The binder covered a largely hydrophobic surface of an MPN domain-containing protein from a Candidatus Bathyarchaeota archaeon, where strand residues lay between two helices bearing charged side chains. All structures and binding outcomes were predictions, with no measured affinities behind them.

Target sequence: MMPVVIPNNVLEKIRIQLNVPYEQIGLLIGGVSNGQLIISDAISGTYGASRSISVFSPEVLAEIADDIINGRITGRIVGWYHSHLGTGIFMSPIDIETHMRLQQFSNEIVAMIVDTSINQFGIFTYDPRLGCLTQIPEEYIIIV

Starting binder: MFEFSEEFNEYVFLLFLYFKELFERGGDYSLDDIRRFLSHFKKRHGIDEDDYEEMFEFVKDEVEDFIEDLRRLRR

In silico complex, binder last:
Amino acid sequence: MMPVVIPNNVLEKIRIQLNVPYEQIGLLIGGVSNGQLIISDAISGTYGASRSISVFSPEVLAEIADDIINGRITGRIVGWYHSHLGTGIFMSPIDIETHMRLQQFSNEIVAMIVDTSINQFGIFTYDPRLGCLTQIPEEYIIIV
Amino acid sequence: MFEFSEEFNEYVFLLFLYFKELFERGGDYSLDDIRRFLSHFKKRHGIDEDDYEEMFEFVKDEVEDFIEDLRRLRR
């Protein structure tokens, strides 16, 4: 199991971004170093989001991709995160299907679920030996 | 026939997240959204029109399959 390293300031950035009364999505940025997955930044999936809409427009997504490619955002996409509003730390069937599709386009990615009502999070990854998504044990999540 | 690059894969990654969000909020995907998104990639990498059309058809097929799978899971 590859440990996941999250700087405390990145985790706090995510908690601030998700401090809204609706579910949101975002990107995890980082890379692999010394056998560890480093989450070095997070990019919000919303601007001007309302209760009904969390919006990346096609133009904004293209700008984010360009910024990653050109190095204006340091790192690579290493995962995605989204919030739950009291339903707990799990991946729905839609979340699982989404992650499996994303695996086709980016290796070694994780999904982070943050439940803002209970102030907890979990990280999930694909385990090829089990053939499914599995939650990374807490002892493998290193907050620095 | 073009080959997929890591850069193209990052574009497609973002597009899937966009359509997942759109789907969950009751919206429908749009071929125009795919074209708007991929036009940035085409311009940046100097992709000729024939390769662009192959790329667009691939992404369109992948997105349609993805959305249909999400519909089955919701049903």
């Amino acid at each position: 199991m590859m440990p996941v390293v999250i700087p405390n300031n990145v985790l706090e950035k995510i908690r601030i971004q998700l401090n809204v009364p609706y579910e949101q999505i975002g990107l995890l940025i980082g890379g692999v170093s010394n056998g560890q997955l480093i989450i070095s930044d997070a990019i919000s999936g919303t601007y001007g989001a309302s209760r009904s809409i969390s919006v990346f427009s096609p133009e904004v997504l293209a700008e984010i991709a360009d910024d990653i490619i050109n190095g204006r955002i340091t790192g690579r996409i290493v995962g995605w995160y989204h919030s739950h509003l009291g339903t707990g730390i799990f991946m729905s069937p839609i979340d699982i299907e989404t992650h499996m599709r994303l695996q086709q386009f980016s290796n070694e990615i994780v999904a982070m679920i943050v439940d803002t009502s209970i102030n907890q999070f979990g990280i999930f990854t694909y385990d090829p030996r089990l053939g499914c998504l599995t939650q990374i044990p807490e002892e493998y999540i290193i907050i620095v | 026939m073009f080959e997929f690059s890591e850069e193209f894969n990052e574009y497609v990654f973002l597009l899937f997240l966009y359509f997942k969000e759109l789907f969950e909020r009751g919206g429908d995907y749009s071929l125009d959204d795919i074209r708007r998104f991929l036009s940035h990639f085409k311009k940046r990498h100097g992709i000729d029109e024939d390769d662009y059309e192959e790329m667009f058809e691939f992404v369109k097929d992948e997105v349609e399959d993805f959305i249909e799978d999400l519909r089955r899971l919701r049903r």

The binder had three helices. The first laid Phe13, Leu14, Leu17 and Tyr18 across the middle of the site. The second met the target helix running from Pro58 to Ile69, and the third met the one carrying Arg101 and Phe105. A script chose each round's substitutions and applied them to the incumbent, the best binder so far.

Round 1 introduced E10I and E21Q, and predicted affinity increased. Binder Glu10, on the first helix, had touched only target Ile77, whereas isoleucine also reached Ala65 and Ile68, plausibly suiting these nonpolar neighbours better than a carboxylate. Binder Gln21 stayed against target Ile25, added Val55 and hydrogen-bonded to the backbone of Ser54 and Phe56. Both substitutions were carried forward, their separate effects unresolved.

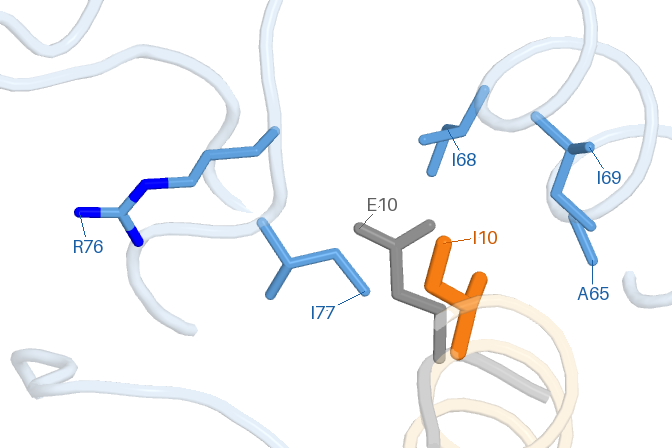
E10I near target Ala65, Ile68 and Ile77, with the old side chain gray, the new one orange and target residues blue. Here and below, any dashes link polar atoms that lie close in one sampled model; the discussion ignores those that don't recur across predictions.

Round 2 combined F4Y, N9S, I10V and L14F, giving a poorer predicted binder that was discarded. The shorter Val10 lost target Ile68, which binder Phe14 now reached from its place among target Leu27, Leu61, Ile64 and Ala65. Binder Tyr4 gained target Phe105, and Ser9 remained against it. Crowding by the ring at position 14 was a possible cause, but it was not isolated.

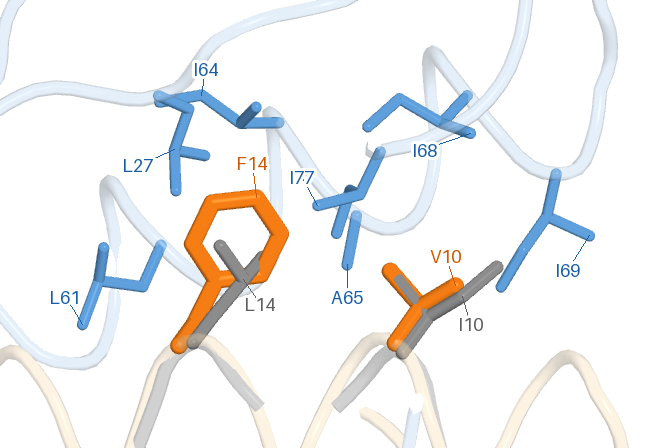
L14F and I10V among target Leu27, Leu61, Ile64, Ala65, Ile68 and Ile77.

With K20R and E24D in round 3, predicted affinity increased. Like the lysine before it, binder Arg20 formed a salt bridge with target Asp95. It gave up Trp80 but touched Ile25 and hydrogen-bonded to Thr98 and the Ile94 backbone. The shorter binder Asp24 was no longer close to target Asp95, though it remained near Glu23. Added hydrogen bonding and reduced repulsion could each have helped, and the pair entered the incumbent.

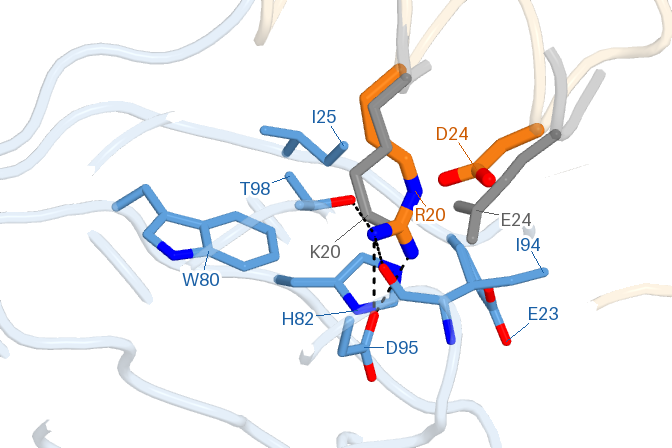
K20R and E24D with target Glu23, Ile25, Ile94, Asp95 and Thr98.

In round 4, N9L and F37L left predicted affinity essentially unchanged. Binder Leu9 rested on target Phe105, as asparagine had. On the second helix, Leu37 kept target Leu61 and Ala62 but lost Pro58, suggesting that an aromatic ring was dispensable there. Neither was retained.

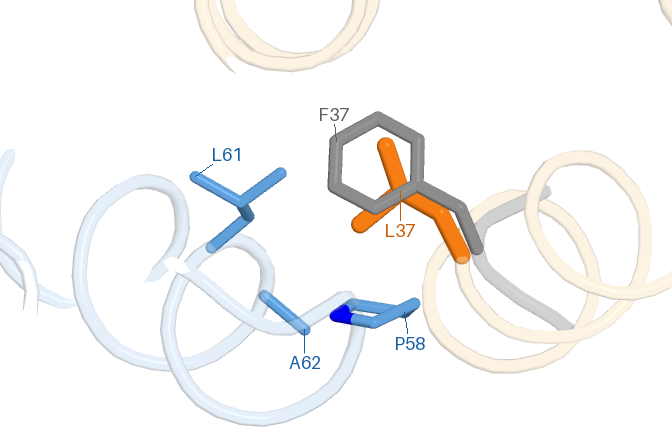
F37L beside target Pro58, Leu61 and Ala62.

Round 5 made Y11F, F13I, F16W and L17V along the first helix, and predicted affinity decreased. Binder Phe11 lost target Ala62 and, lacking a hydroxyl, the hydrogen bond to Asp66. Binder Ile13 gave up target Leu27, Ser106 and Ile109 while gaining Phe105, and Trp16 added Leu102. Binder Val17 exchanged target Trp80 and Leu102 for Ile25 and Phe56. Shrinking two central side chains together may have left the interface underfilled. The incumbent stayed.

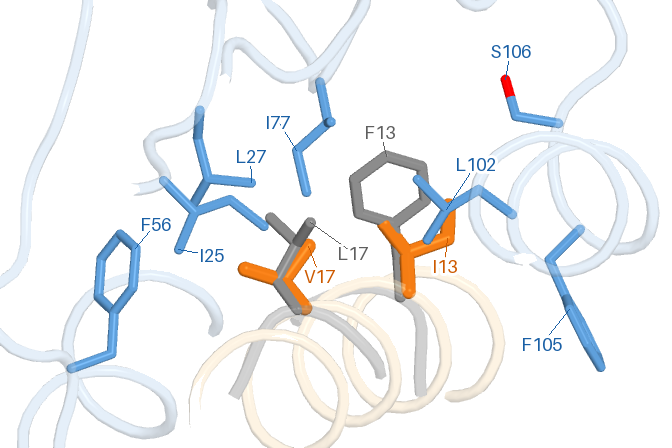
F13I and L17V with target Ile25, Leu27, Phe56, Ile77 and Leu102.

N9Y, F37V, D61N and D65S, in round 6, produced a better predicted binder. Binder Tyr9 offered target Phe105 an aromatic partner, and Val37 touched Pro58 and Leu61 but no longer Ala62. On the third helix, Ser65 formed hydrogen bonds with target Arg101, which aspartate had only grazed, while Asn61 made no lasting contact. The binder's Leu15 also reached target Leu61, although its Tyr11 lost the bond to Asp66. All four were carried forward, and none could be credited alone.

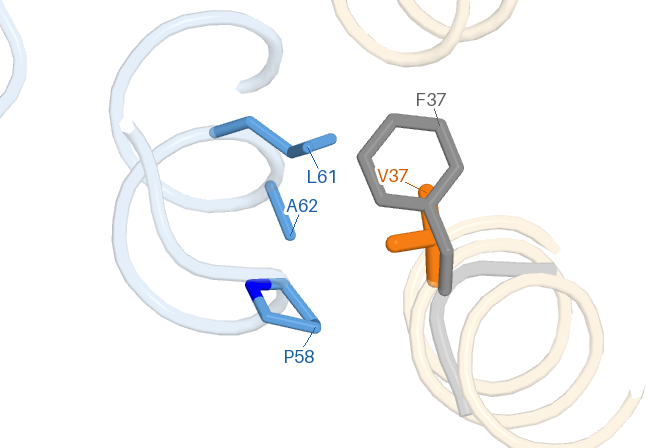
F37V near target Pro58, Leu61 and Ala62.

Round 7 tested F13Y and E62R, with no appreciable change in predicted affinity. Binder Tyr13 kept the phenylalanine's contacts, added target Phe105 and hydrogen-bonded to the Gly79 backbone. Reversing the charge at binder position 62 replaced a salt bridge to target Arg101 with a backbone hydrogen bond. Gain and loss may have cancelled, or both may have been small. The incumbent stood.

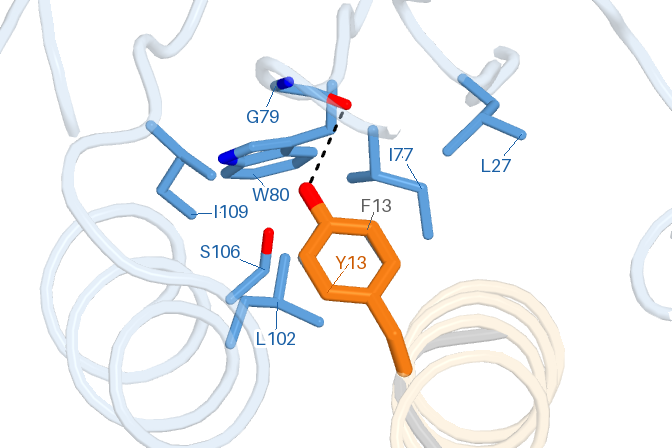
F13Y with target Leu27, Ile77, Gly79, Leu102 and Ile109.

The round 8 set, F2K, F16M, Q21E and S65D, gave a comparable predicted binder and was not adopted. Binder Lys2 had no stable target contact, Met16 kept target Phe105 but lost Arg101, and Glu21 touched Ile25 and Val55 as glutamine had. Binder Asp65 retained only the backbone hydrogen bond to target Arg101, and the salt bridge from binder Glu62 disappeared. Because this set reversed two earlier substitutions without evident cost, neither Gln21 nor Ser65 appeared essential.

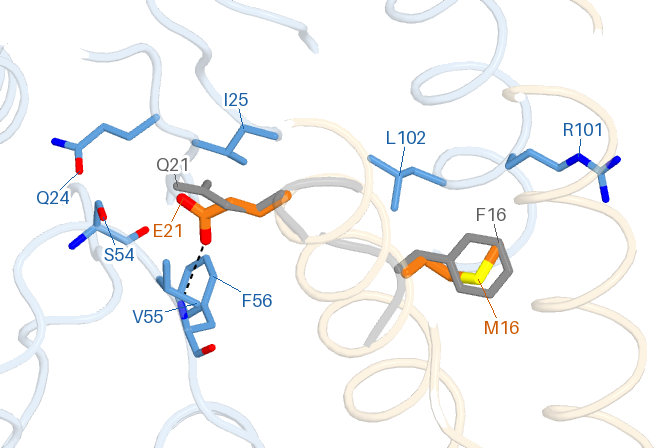
Q21E and F16M with target Ile25, Val55, Phe56 and Arg101.

Predicted affinity held level after F2L, Q21M, D33Y and R36K in round 9. Binder Leu2 brushed target Gln104, and Met21 left Ile25 and Val55 for Thr46. Where binder Asp33 had touched only target Pro58, tyrosine also reached Leu61 and hydrogen-bonded to the backbone of Phe56 and Ser57. Binder Lys36 lacked the arginine's salt bridge to target Glu59. The losses may have offset the broader contact at position 33, and the set was dropped.

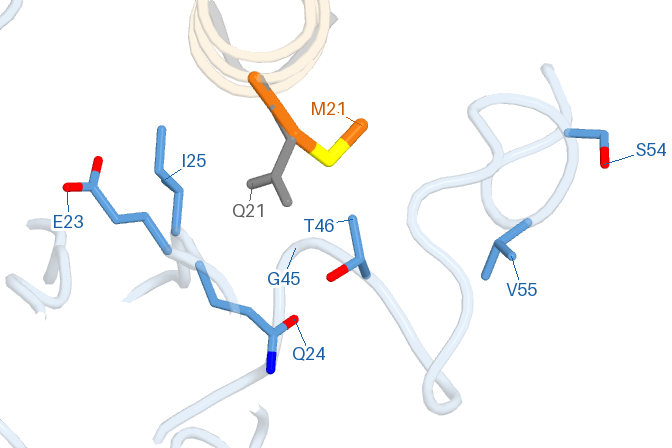
Q21M with target Ile25, Thr46 and Val55.

Round 10 paired L14I with R44K and yielded neither a better nor a poorer predicted binder. Binder Ile14 met the same target residues as leucine: Leu27, Leu61, Ile64 and Ala65. On the second helix, Lys44 preserved the salt bridge to target Asp66 without lying near the like-charged Arg72. Conserving size at one position and charge at the other seemed sufficient, but the incumbent remained.

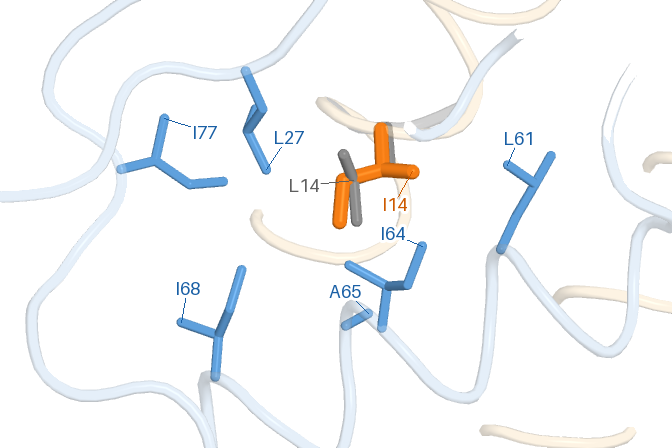
L14I among target Leu27, Leu61, Ile64 and Ala65.

F2M and F13L followed in round 11, and predicted affinity was about the same. Binder Met2 made no persistent contact. Binder Leu13 kept target Ile77 and Leu102 but lost Leu27, Ser106 and Ile109, so the contacts did not explain the neutral result. This suggested that the similar losses with F13I did not by themselves account for round 5. Neither substitution was kept.

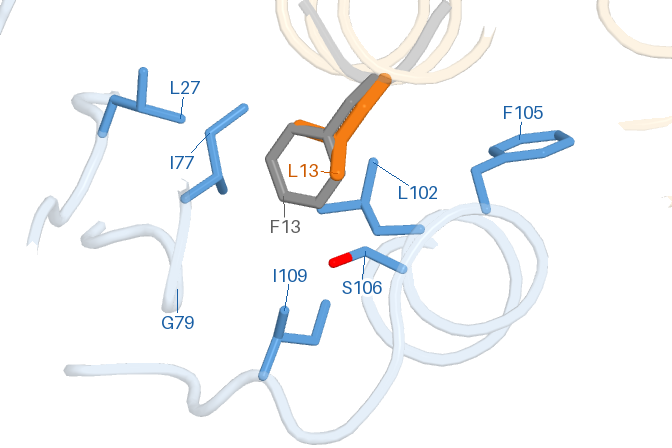
F13L with target Leu27, Ile77, Leu102, Ser106 and Ile109.

In round 12, Q21R and D33I brought no clear shift in predicted affinity and were set aside. Binder Arg21 traded target Ile25 and Val55 for a hydrogen bond to Gln24, while Ile33 touched Pro58 as aspartate had. Both positions appeared tolerant of quite different chemistry.

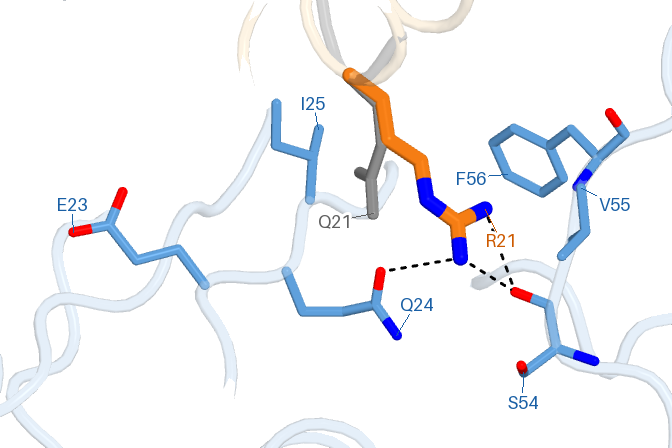
Q21R near target Gln24, Ile25 and Val55.

Round 13 applied F2K and Q21E, and the variant matched the incumbent as a predicted binder without replacing it. Binder Lys2 again had no steady partner. Binder Glu21 kept target Ile25 and Val55 and added backbone hydrogen bonds with Ile25 and Phe56. This second neutral reversal of E21Q pointed, by inference, to E10I as the main contributor in round 1.

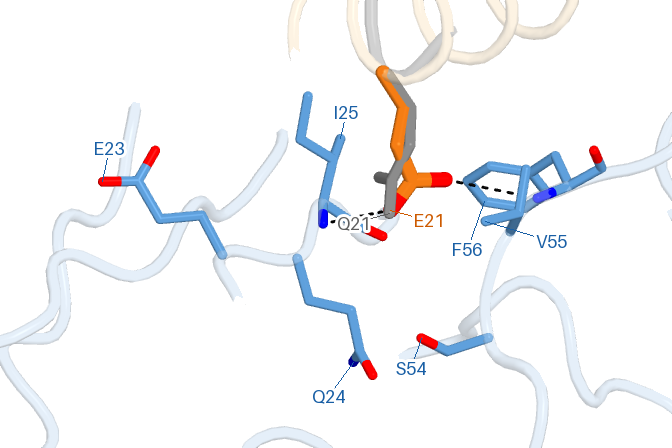
Q21E beside target Ile25, Val55 and Phe56.

When round 14 introduced L15F and F66V, predicted affinity decreased. Binder Phe15 only skimmed target Leu61, against which leucine had rested. On the third helix, Val66 kept target Arg101 but lost Thr98, which the larger ring had reached. Either substitution could have loosened the hydrophobic packing, and both were rejected.

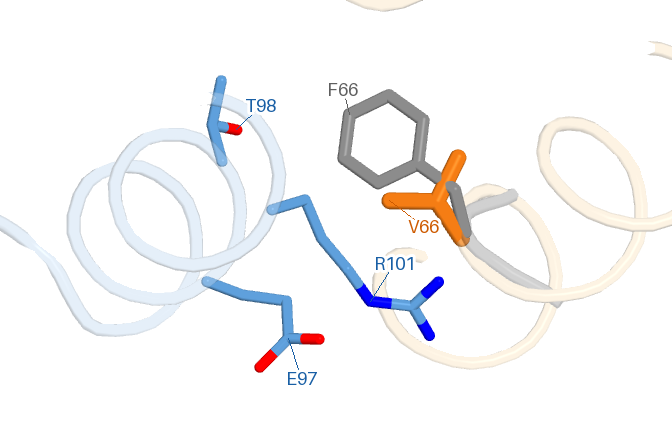
F66V with target Glu97, Thr98 and Arg101.

M1Y and R25M, in round 15, had little effect on predicted affinity. Binder position 1 had no stable contact before or after. Binder Arg25 had lain against target Tyr22 and hydrogen-bonded to the Glu23 backbone, whereas methionine touched Val55 instead. The arginine's contacts thus seemed replaceable, but the incumbent was retained.

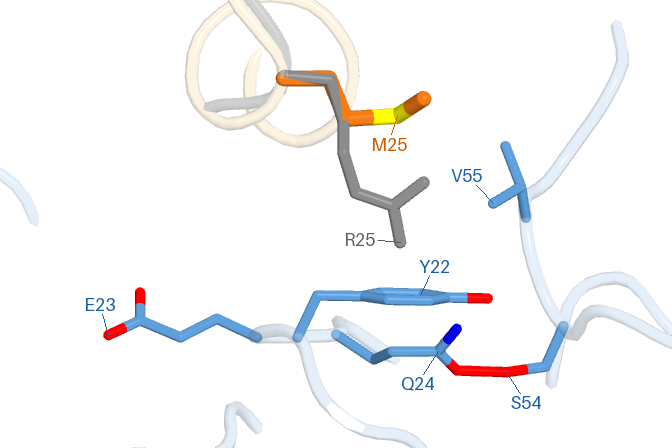
R25M near target Tyr22, Glu23 and Val55.

Round 16 combined R25H and S65H, giving an equivalent predicted binder that was not adopted. Binder His25 reproduced the arginine's contacts with target Tyr22 and Glu23. Binder His65 lost the serine's hydrogen bonds and made only marginal contact with target Arg101, further evidence that those bonds contributed little.

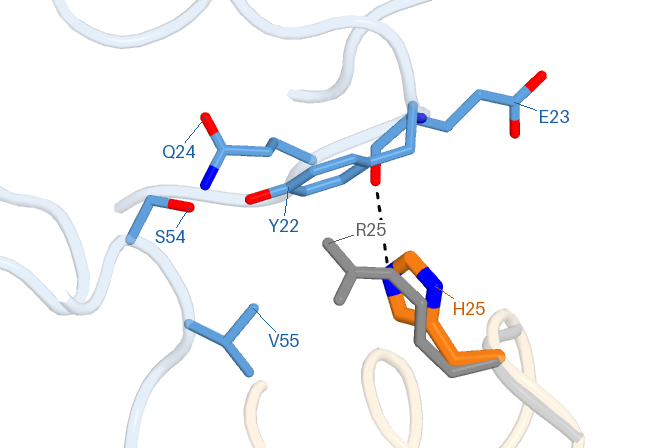
R25H beside target Tyr22 and Glu23.

The best design overall was the round 6 incumbent, carrying N9Y, E10I, K20R, E21Q, E24D, F37V, D61N and D65S. It was a far better predicted binder than the starting design, and its interface was modelled with confidence.

Final binder: MFEFSEEFYIYVFLLFLYFRQLFDRGGDYSLDDIRRVLSHFKKRHGIDEDDYEEMFEFVKNEVESFIEDLRRLRR

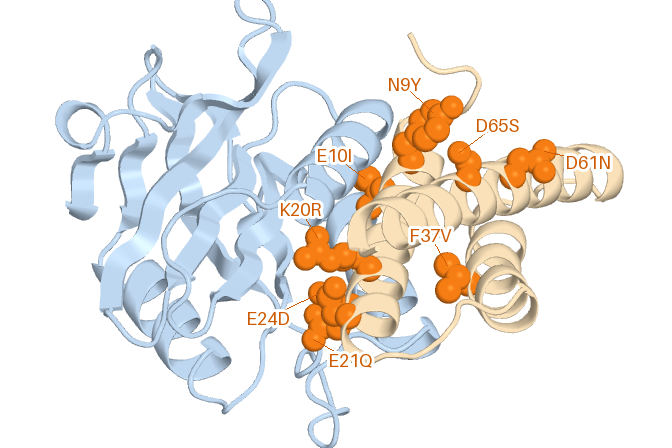
The final complex, with the target pale blue, the binder pale orange and side chains that differ from the start shown as orange spheres.

The predictions favored a continuous hydrophobic face on the binder's first helix. This meant isoleucine at position 10 against target Ala65, Ile68 and Ile77, leucine or isoleucine at 14 against Leu27 and Leu61, a sizeable hydrophobic side chain at 13 against Ile77 and Leu102, and leucine at 17 against Trp80. Tyrosines at binder positions 9 and 11 flanked this face, with Leu15 on target Leu61 and Phe66 on target Thr98 and Arg101. Around it, the favored designs placed arginine at 20 against target Asp95, the shorter acid at 24 and a positive charge at 44 against target Asp66. Binder positions 2, 21, 25, 33 and 65 accepted varied side chains. The predictions argued against glutamate at 10 and, on evidence from combined substitutions only, against phenylalanine at 14 or 15 and shrinking positions 10, 17 or 66 to valine.